The starting design was a 122-residue nanobody (VHH) directed at a DUF4031 domain-containing protein from Pseudomonadota. All structures and binding outcomes here were computed, not measured.

Target sequence: MTVYVDDMRAQVGPHVLCHMIADTEAELHAMADAIGQPRHRYQGDHYDISWAQRARAVALGAMEITMRQAGSMHSRRKQLGFLGSPHDAVQWLRAHVASTRGRM

Starting design: QVQLVESGGALVQPGGSLRLSCAASGFTVRNYVMRWYRQAPGKEREWVATIFRGIDSAAYEDSVKGRFTISRDDARNTVYLQMNSLKPEDTAVYYCAKQDYDPATGEYVYSWGQGTQVTVSS

Structure prediction before any mutation:
Amino acid sequence: MTVYVDDMRAQVGPHVLCHMIADTEAELHAMADAIGQPRHRYQGDHYDISWAQRARAVALGAMEITMRQAGSMHSRRKQLGFLGSPHDAVQWLRAHVASTRGRM
Amino acid sequence: QVQLVESGGALVQPGGSLRLSCAASGFTVRNYVMRWYRQAPGKEREWVATIFRGIDSAAYEDSVKGRFTISRDDARNTVYLQMNSLKPEDTAVYYCAKQDYDPATGEYVYSWGQGTQVTVSS
């Protein structure tokens, strides 16, 4: 289980943001505290963090993933209750979407 | 060779305390995210606590927060779990885990110890 940060570059006002997710909510909040992201910024299942905060998270043990991997893992957690490995996340989502559409 | 050896498990009464140790060899614990898990009979192994690399920041599963403390001793290359206010629900085999990342496969990899039995019984 770990904390993950993606490579998104979303412009929000003057800031460029990426996603931070984790296998557990407790690890996510503990990493957010360690990198200076206040709890009120919690989005219910992730944080949006600056690229400076991202670098701090990586130094503390967060794993770097792609934005596509993060999105796929997020979808997997909504369906199955866990993020799983970043390595197979995109393929899992493709197979899940194909199976759901084939059923209909 | 990476090795993790847990110790300190015992039979204790409810409300008691124990300190578990995870002696590590083949790597420096400070450089890795380290975790404790536990497995009760007939249940899946569940996460208990995490200590981040390089600093003493930690995270805890909700049912142990405020009662358990993960720490490390760099001089002894050892991770600890201080367990206070023990409850019968804490009865399990406790495992130390080293988290690593394999860049060749893109997978995270865990190294596990053998476990140490904690029994909380009145």

Residues are numbered sequentially along each chain, not by an antibody scheme. The binder's CDR2 lay against target helices, with A59 on target A26 and E27, F52 on target A30 and M31, and R53 and I55 on target L60. Binder R35, W47 and T50 gathered around target E27, while CDR3 reached the target's N-terminal residues, M63 and H87.

## Trial 1: R53M

The R53M change was predicted to hurt binding. In CDR2, the arginine had hydrogen-bonded to the backbone of target V58, A59 and L60 and rested against L60 and G61. The variant could not be placed reliably, perhaps because methionine's side chain cannot donate hydrogen bonds to backbone carbonyls.

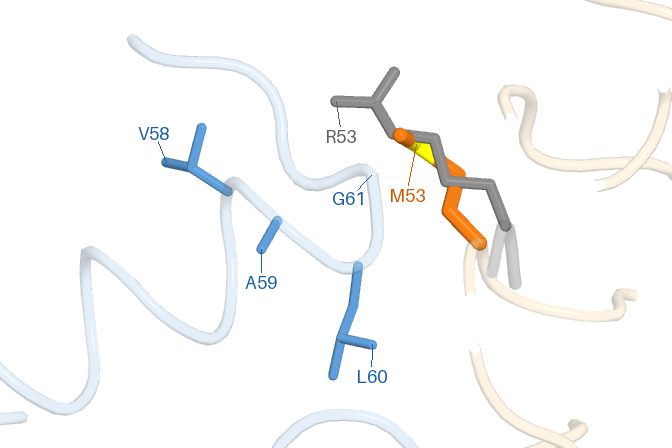
R53M beside target V58, A59, L60 and G61, with the old side chain gray, the new one orange and target residues blue. These views use one predicted model apiece and draw its polar contacts as dashes; the description keeps to bonds found in a majority of the models.

## Trial 2: I55F

Applied to the starting design, I55F was predicted to be detrimental to binding. This CDR2 isoleucine had leaned on target L60, and with phenylalanine the binding mode became uncertain. A rigid ring may fit poorly there despite being hydrophobic.

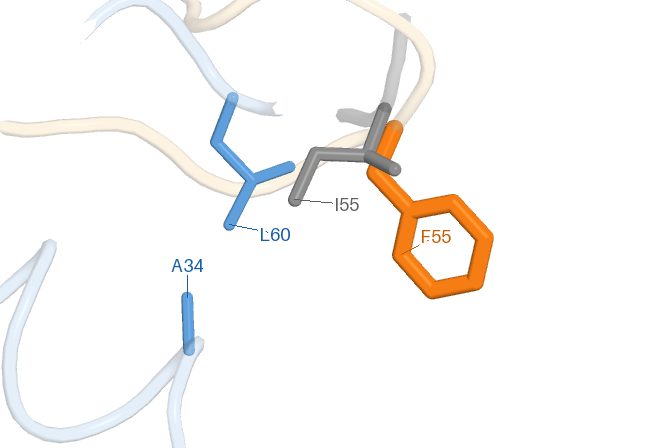
I55F with target A34 and L60.

## Trial 3: F52L/I55G

Introducing F52L/I55G gave looser predicted binding and no dependable model of the complex. Both substitutions removed nonpolar bulk from CDR2, where F52 had covered target A30 and M31 and I55 had met target L60. Lost packing was a plausible cause, though neither substitution could be singled out.

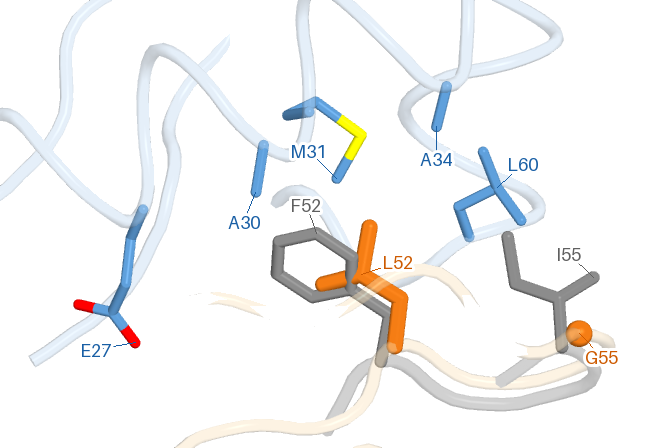
F52L/I55G with target E27, A30, M31, A34 and L60.

## Trial 4: E107D

The E107D change helped predicted binding. The CDR3 glutamate had lain against target H87; aspartate kept that contact and added a hydrogen bond to target S85. The shorter side chain probably placed its carboxylate better for the serine. This variant became the current lead.

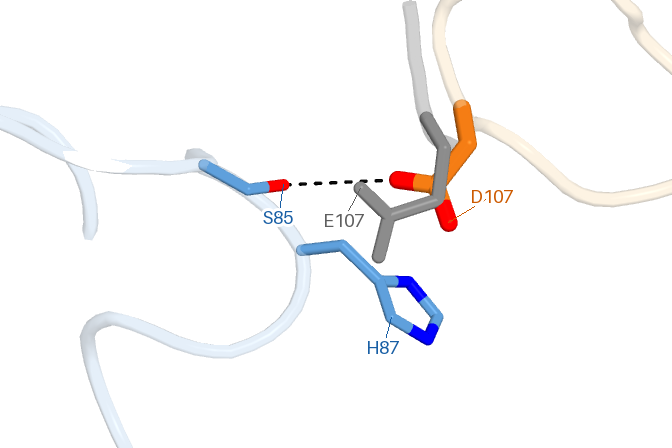
E107D with target S85 and H87.

## Trial 5: R53V

In the current lead, R53V was predicted to be detrimental. Valine retained the backbone-to-backbone hydrogen bond and packing with target L60, but gave up the bonds to target V58 and A59 and the contact with G61. Binder Y108 also lost touch with target Y4. As with methionine, the missing guanidinium group was the likely problem.

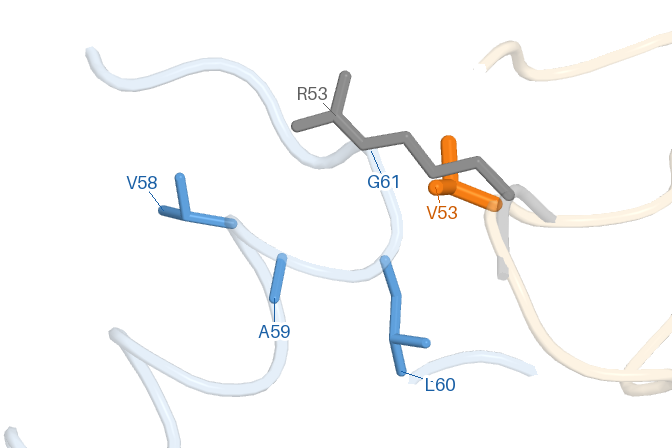
R53V with target V58, A59, L60 and G61.

## Trial 6: A59K

With A59K introduced, modelled binding was much looser. The binder's CDR2 alanine had sat against target A26 and E27, and the lysine variant found no convincing placement. Lysine might have paired with E27, but lack of room apparently outweighed any attraction.

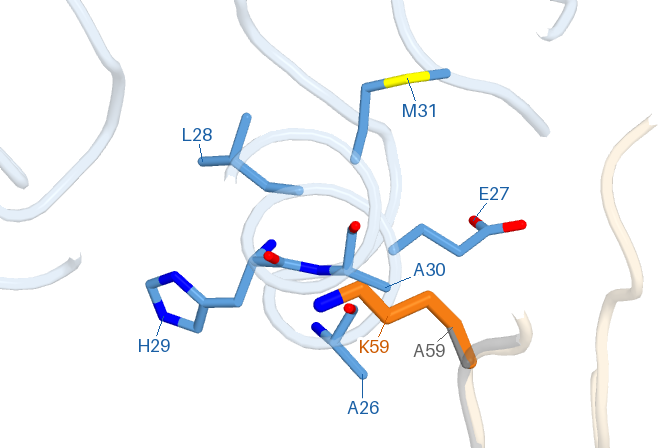
A59K laid onto the earlier design's pose, with target A26 through M31.

## Trial 7: F52D/A59Y

The F52D/A59Y change hurt predicted binding severely and left the binder's position unresolved. Binder F52 had contacted target A30, M31 and L60, and binder A59 target A26 and E27. Charge on a nonpolar patch, bulk in a tight space, or both could have been responsible.

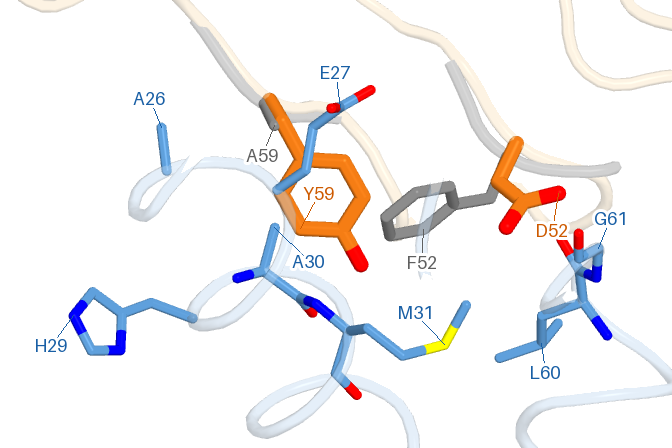
F52D/A59Y laid onto the earlier design's pose, with target residues including A26, E27, A30, M31 and L60.

## Trial 8: A58F

Applied to the current lead, A58F was predicted to weaken binding. Both alanine and phenylalanine at this CDR2 position only grazed target A30, so the contacts did not explain the decline.

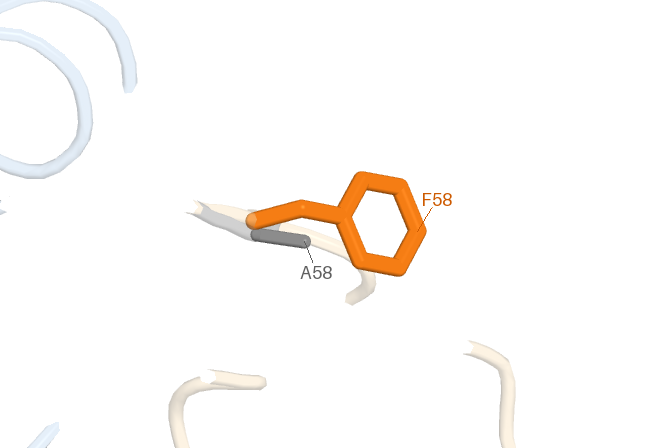
A58F, with no target residue near enough to draw.

## Trial 9: A59Y

Introducing A59Y alone gave far looser computed binding. Alanine's fit against target A26 and E27 gave way to an uncertain complex. Tyrosine was therefore enough to cause a large loss without F52D, probably by crowding the helix.

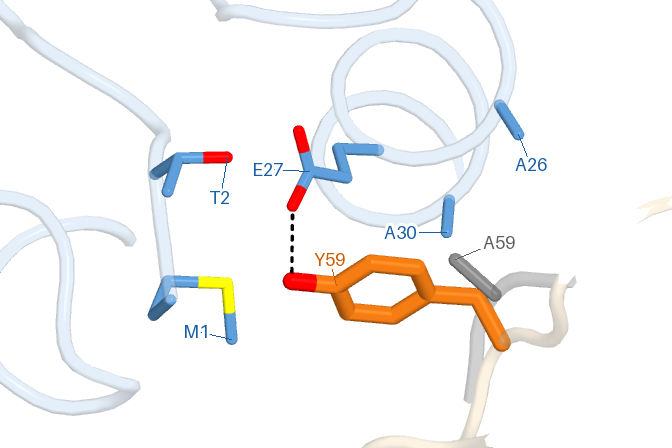
A59Y with target M1, T2, A26, E27 and A30.

## Trial 10: A59W

The A59W change was predicted to hurt binding greatly. No trustworthy arrangement emerged with an indole replacing the methyl group beside target A26 and E27, again suggesting too little space.

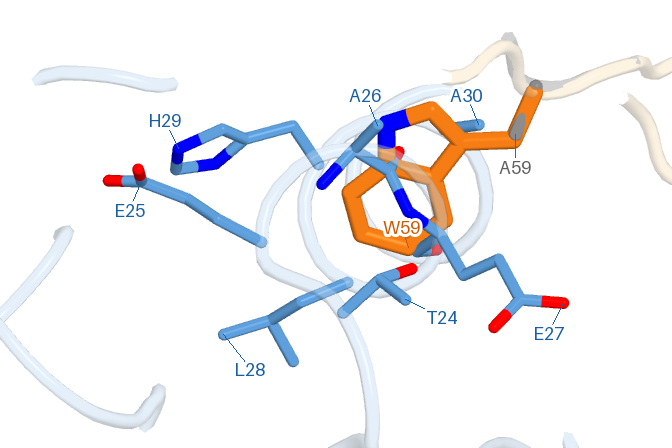
A59W laid onto the earlier design's pose, with target T24 through A30.

## Trial 11: Y110W

In the current lead, Y110W was predicted to benefit binding. The CDR3 tyrosine had hydrogen-bonded to the backbone of target M1, whereas tryptophan packed against that residue. Its broader ring may have more than repaid both the lost bond and a lost contact between binder Y108 and target Y4. Y110W was carried forward alongside E107D.

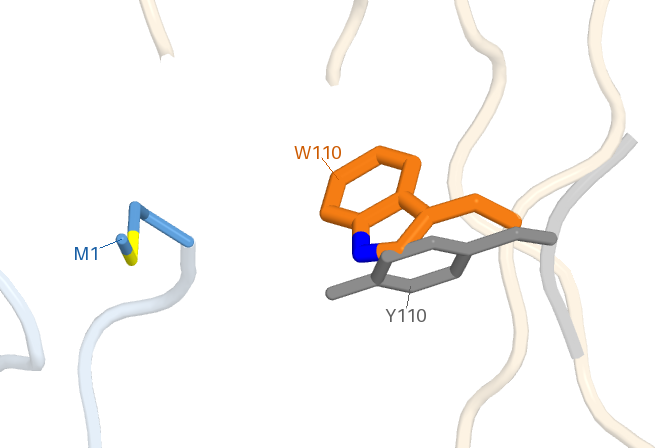
Y110W with target M1.

## Trial 12: Y108D

Introducing Y108D made predicted binding much looser. This CDR3 tyrosine had rested on target M63, and the variant had no well-defined position on the target. A small, charged aspartate was presumably a poor replacement for an aromatic ring against methionine.

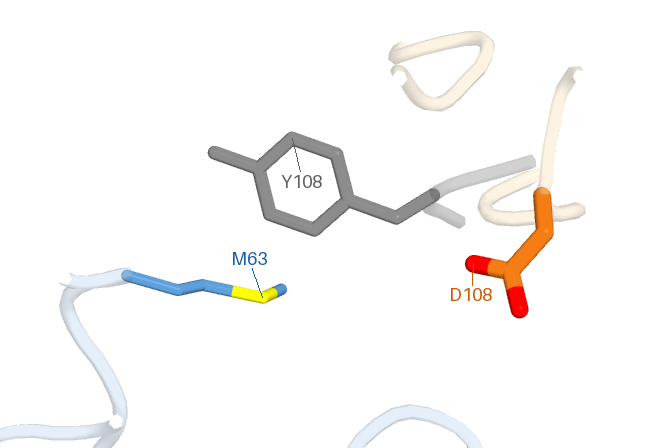
Y108D laid onto the earlier design's pose, with target M63.

## Trial 13: I55R

The I55R change was about neutral for predicted binding. Arginine lay against target L60 as isoleucine had. Its flexible aliphatic stem may have supplied a fit that phenylalanine's rigid ring could not. The current lead kept I55.

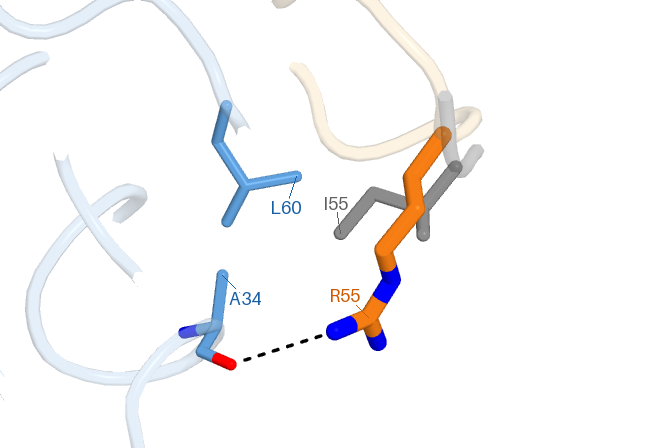
I55R with target A34 and L60.

## Trial 14: Y101K

Applied to the current lead, Y101K was predicted to be beneficial. This CDR3 tyrosine had touched target M63 in the starting design but by now had no consistent partner, and lysine had none either. The contacts left the gain unexplained. Y101K joined the current lead.

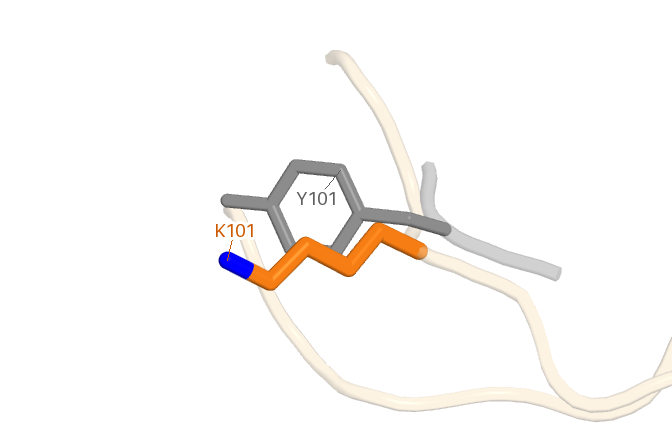
Y101K, with no target residue near enough to draw.

## Trial 15: A59I

With A59I, computed binding was far looser and the complex could not be modelled with confidence. Even a moderately sized nonpolar side chain seemed too much for the space alanine had occupied against target A26 and E27, pointing to size rather than charge or aromaticity.

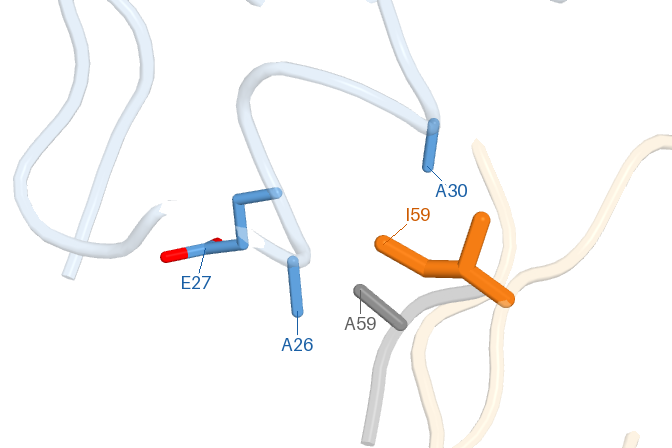
A59I with target A26, E27 and A30.

## Trial 16: F52L/I55F

The F52L/I55F change hurt predicted binding sharply, leaving no reliable placement. Binder F52 had been nestled among target V3, E27, A30 and M31, with I55 on target L60. I55F alone had cost less, hinting that losing the ring at position 52 added harm, although that comparison spanned different backgrounds.

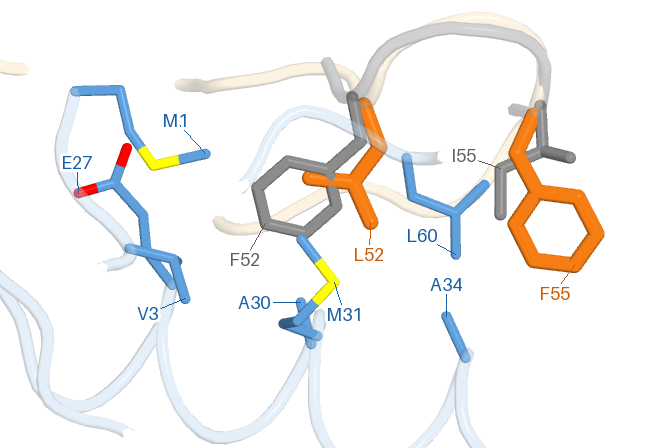
F52L/I55F with target residues including V3, E27, A30, M31 and L60.

## Trial 17: R35Y/W110N

In the current lead, R35Y/W110N was predicted to benefit binding. In CDR1, R35 had formed salt bridges with target D23 and E27; tyrosine instead packed against target M1 and hydrogen-bonded to its backbone. In CDR3, W110 had covered target M1 and T2, while asparagine made no lasting contact.

Elsewhere, binder Y37 gained a hydrogen bond to the backbone of target M1, binder W47 gained packing on M1, and binder D107 bonded to the backbone of target H87. Binder V33, R53 and Q99 lost packing on target T2, G61 and M63, respectively. A reorganized grip on the target's N-terminus may have outweighed these losses, but neither substitution was tested alone. Both were kept.

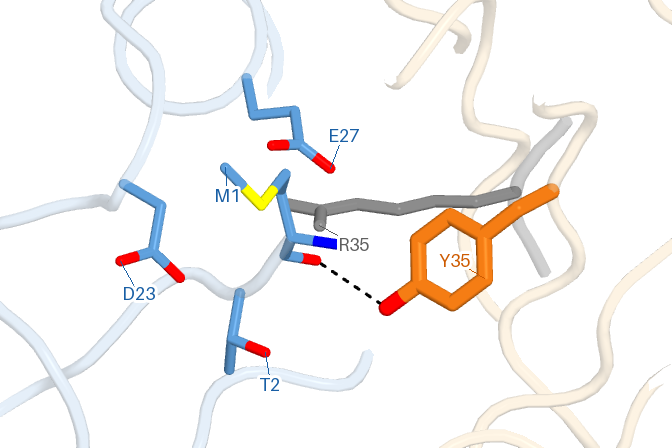
R35Y with target M1, T2, D23 and E27.

## The final design

The best design overall differed from the start by R35Y/Y101K/E107D/Y110N. Its predicted binding was far better than the starting design's, and its interface was modelled with confidence.

Final sequence: QVQLVESGGALVQPGGSLRLSCAASGFTVRNYVMYWYRQAPGKEREWVATIFRGIDSAAYEDSVKGRFTISRDDARNTVYLQMNSLKPEDTAVYYCAKQDKDPATGDYVNSWGQGTQVTVSS

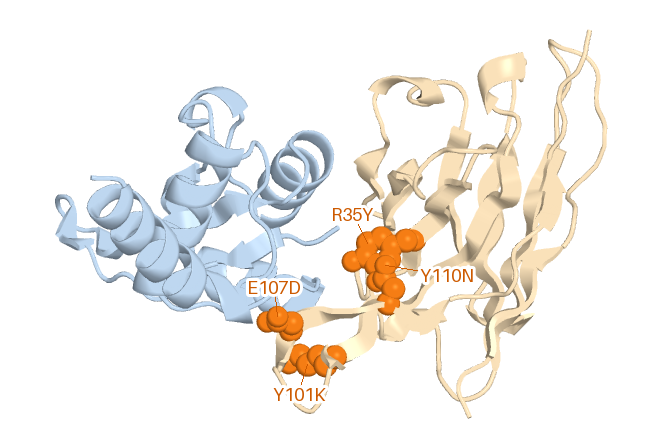
The whole final complex, with the target pale blue, the binder pale orange and side chains that differ from the start as orange spheres.

## What this target wants from a binder

The predictions favored a CDR2 fitted closely to the target's helices: a small alanine at binder position 59 against target A26 and E27, and arginine at 53 to bond with the backbone of target V58 and A59. Position 55 accepted isoleucine or arginine against target L60. Phenylalanine at 52 appeared to suit the patch around target A30 and M31, though it was only replaced in paired substitutions. Binder W47 and T50 contacted target E27 in both the starting and final designs but were never varied.

In CDR3, the predictions favored aspartate at 107 for target S85 and H87, and aromatic tyrosine at 108 for target M63. Lysine at 101 was preferred to tyrosine without an evident contact. Packing around target M1 accompanied gains, first with binder W110 and then with the Y35/N110 combination, supported by framework Y37 and W47.

The choices to avoid, according to the predictions, were above all larger side chains at binder position 59 and aspartate at 108, along with the paired replacements involving F52. Nonpolar replacements for R53 and phenylalanine at 55 or 58 were also disfavored.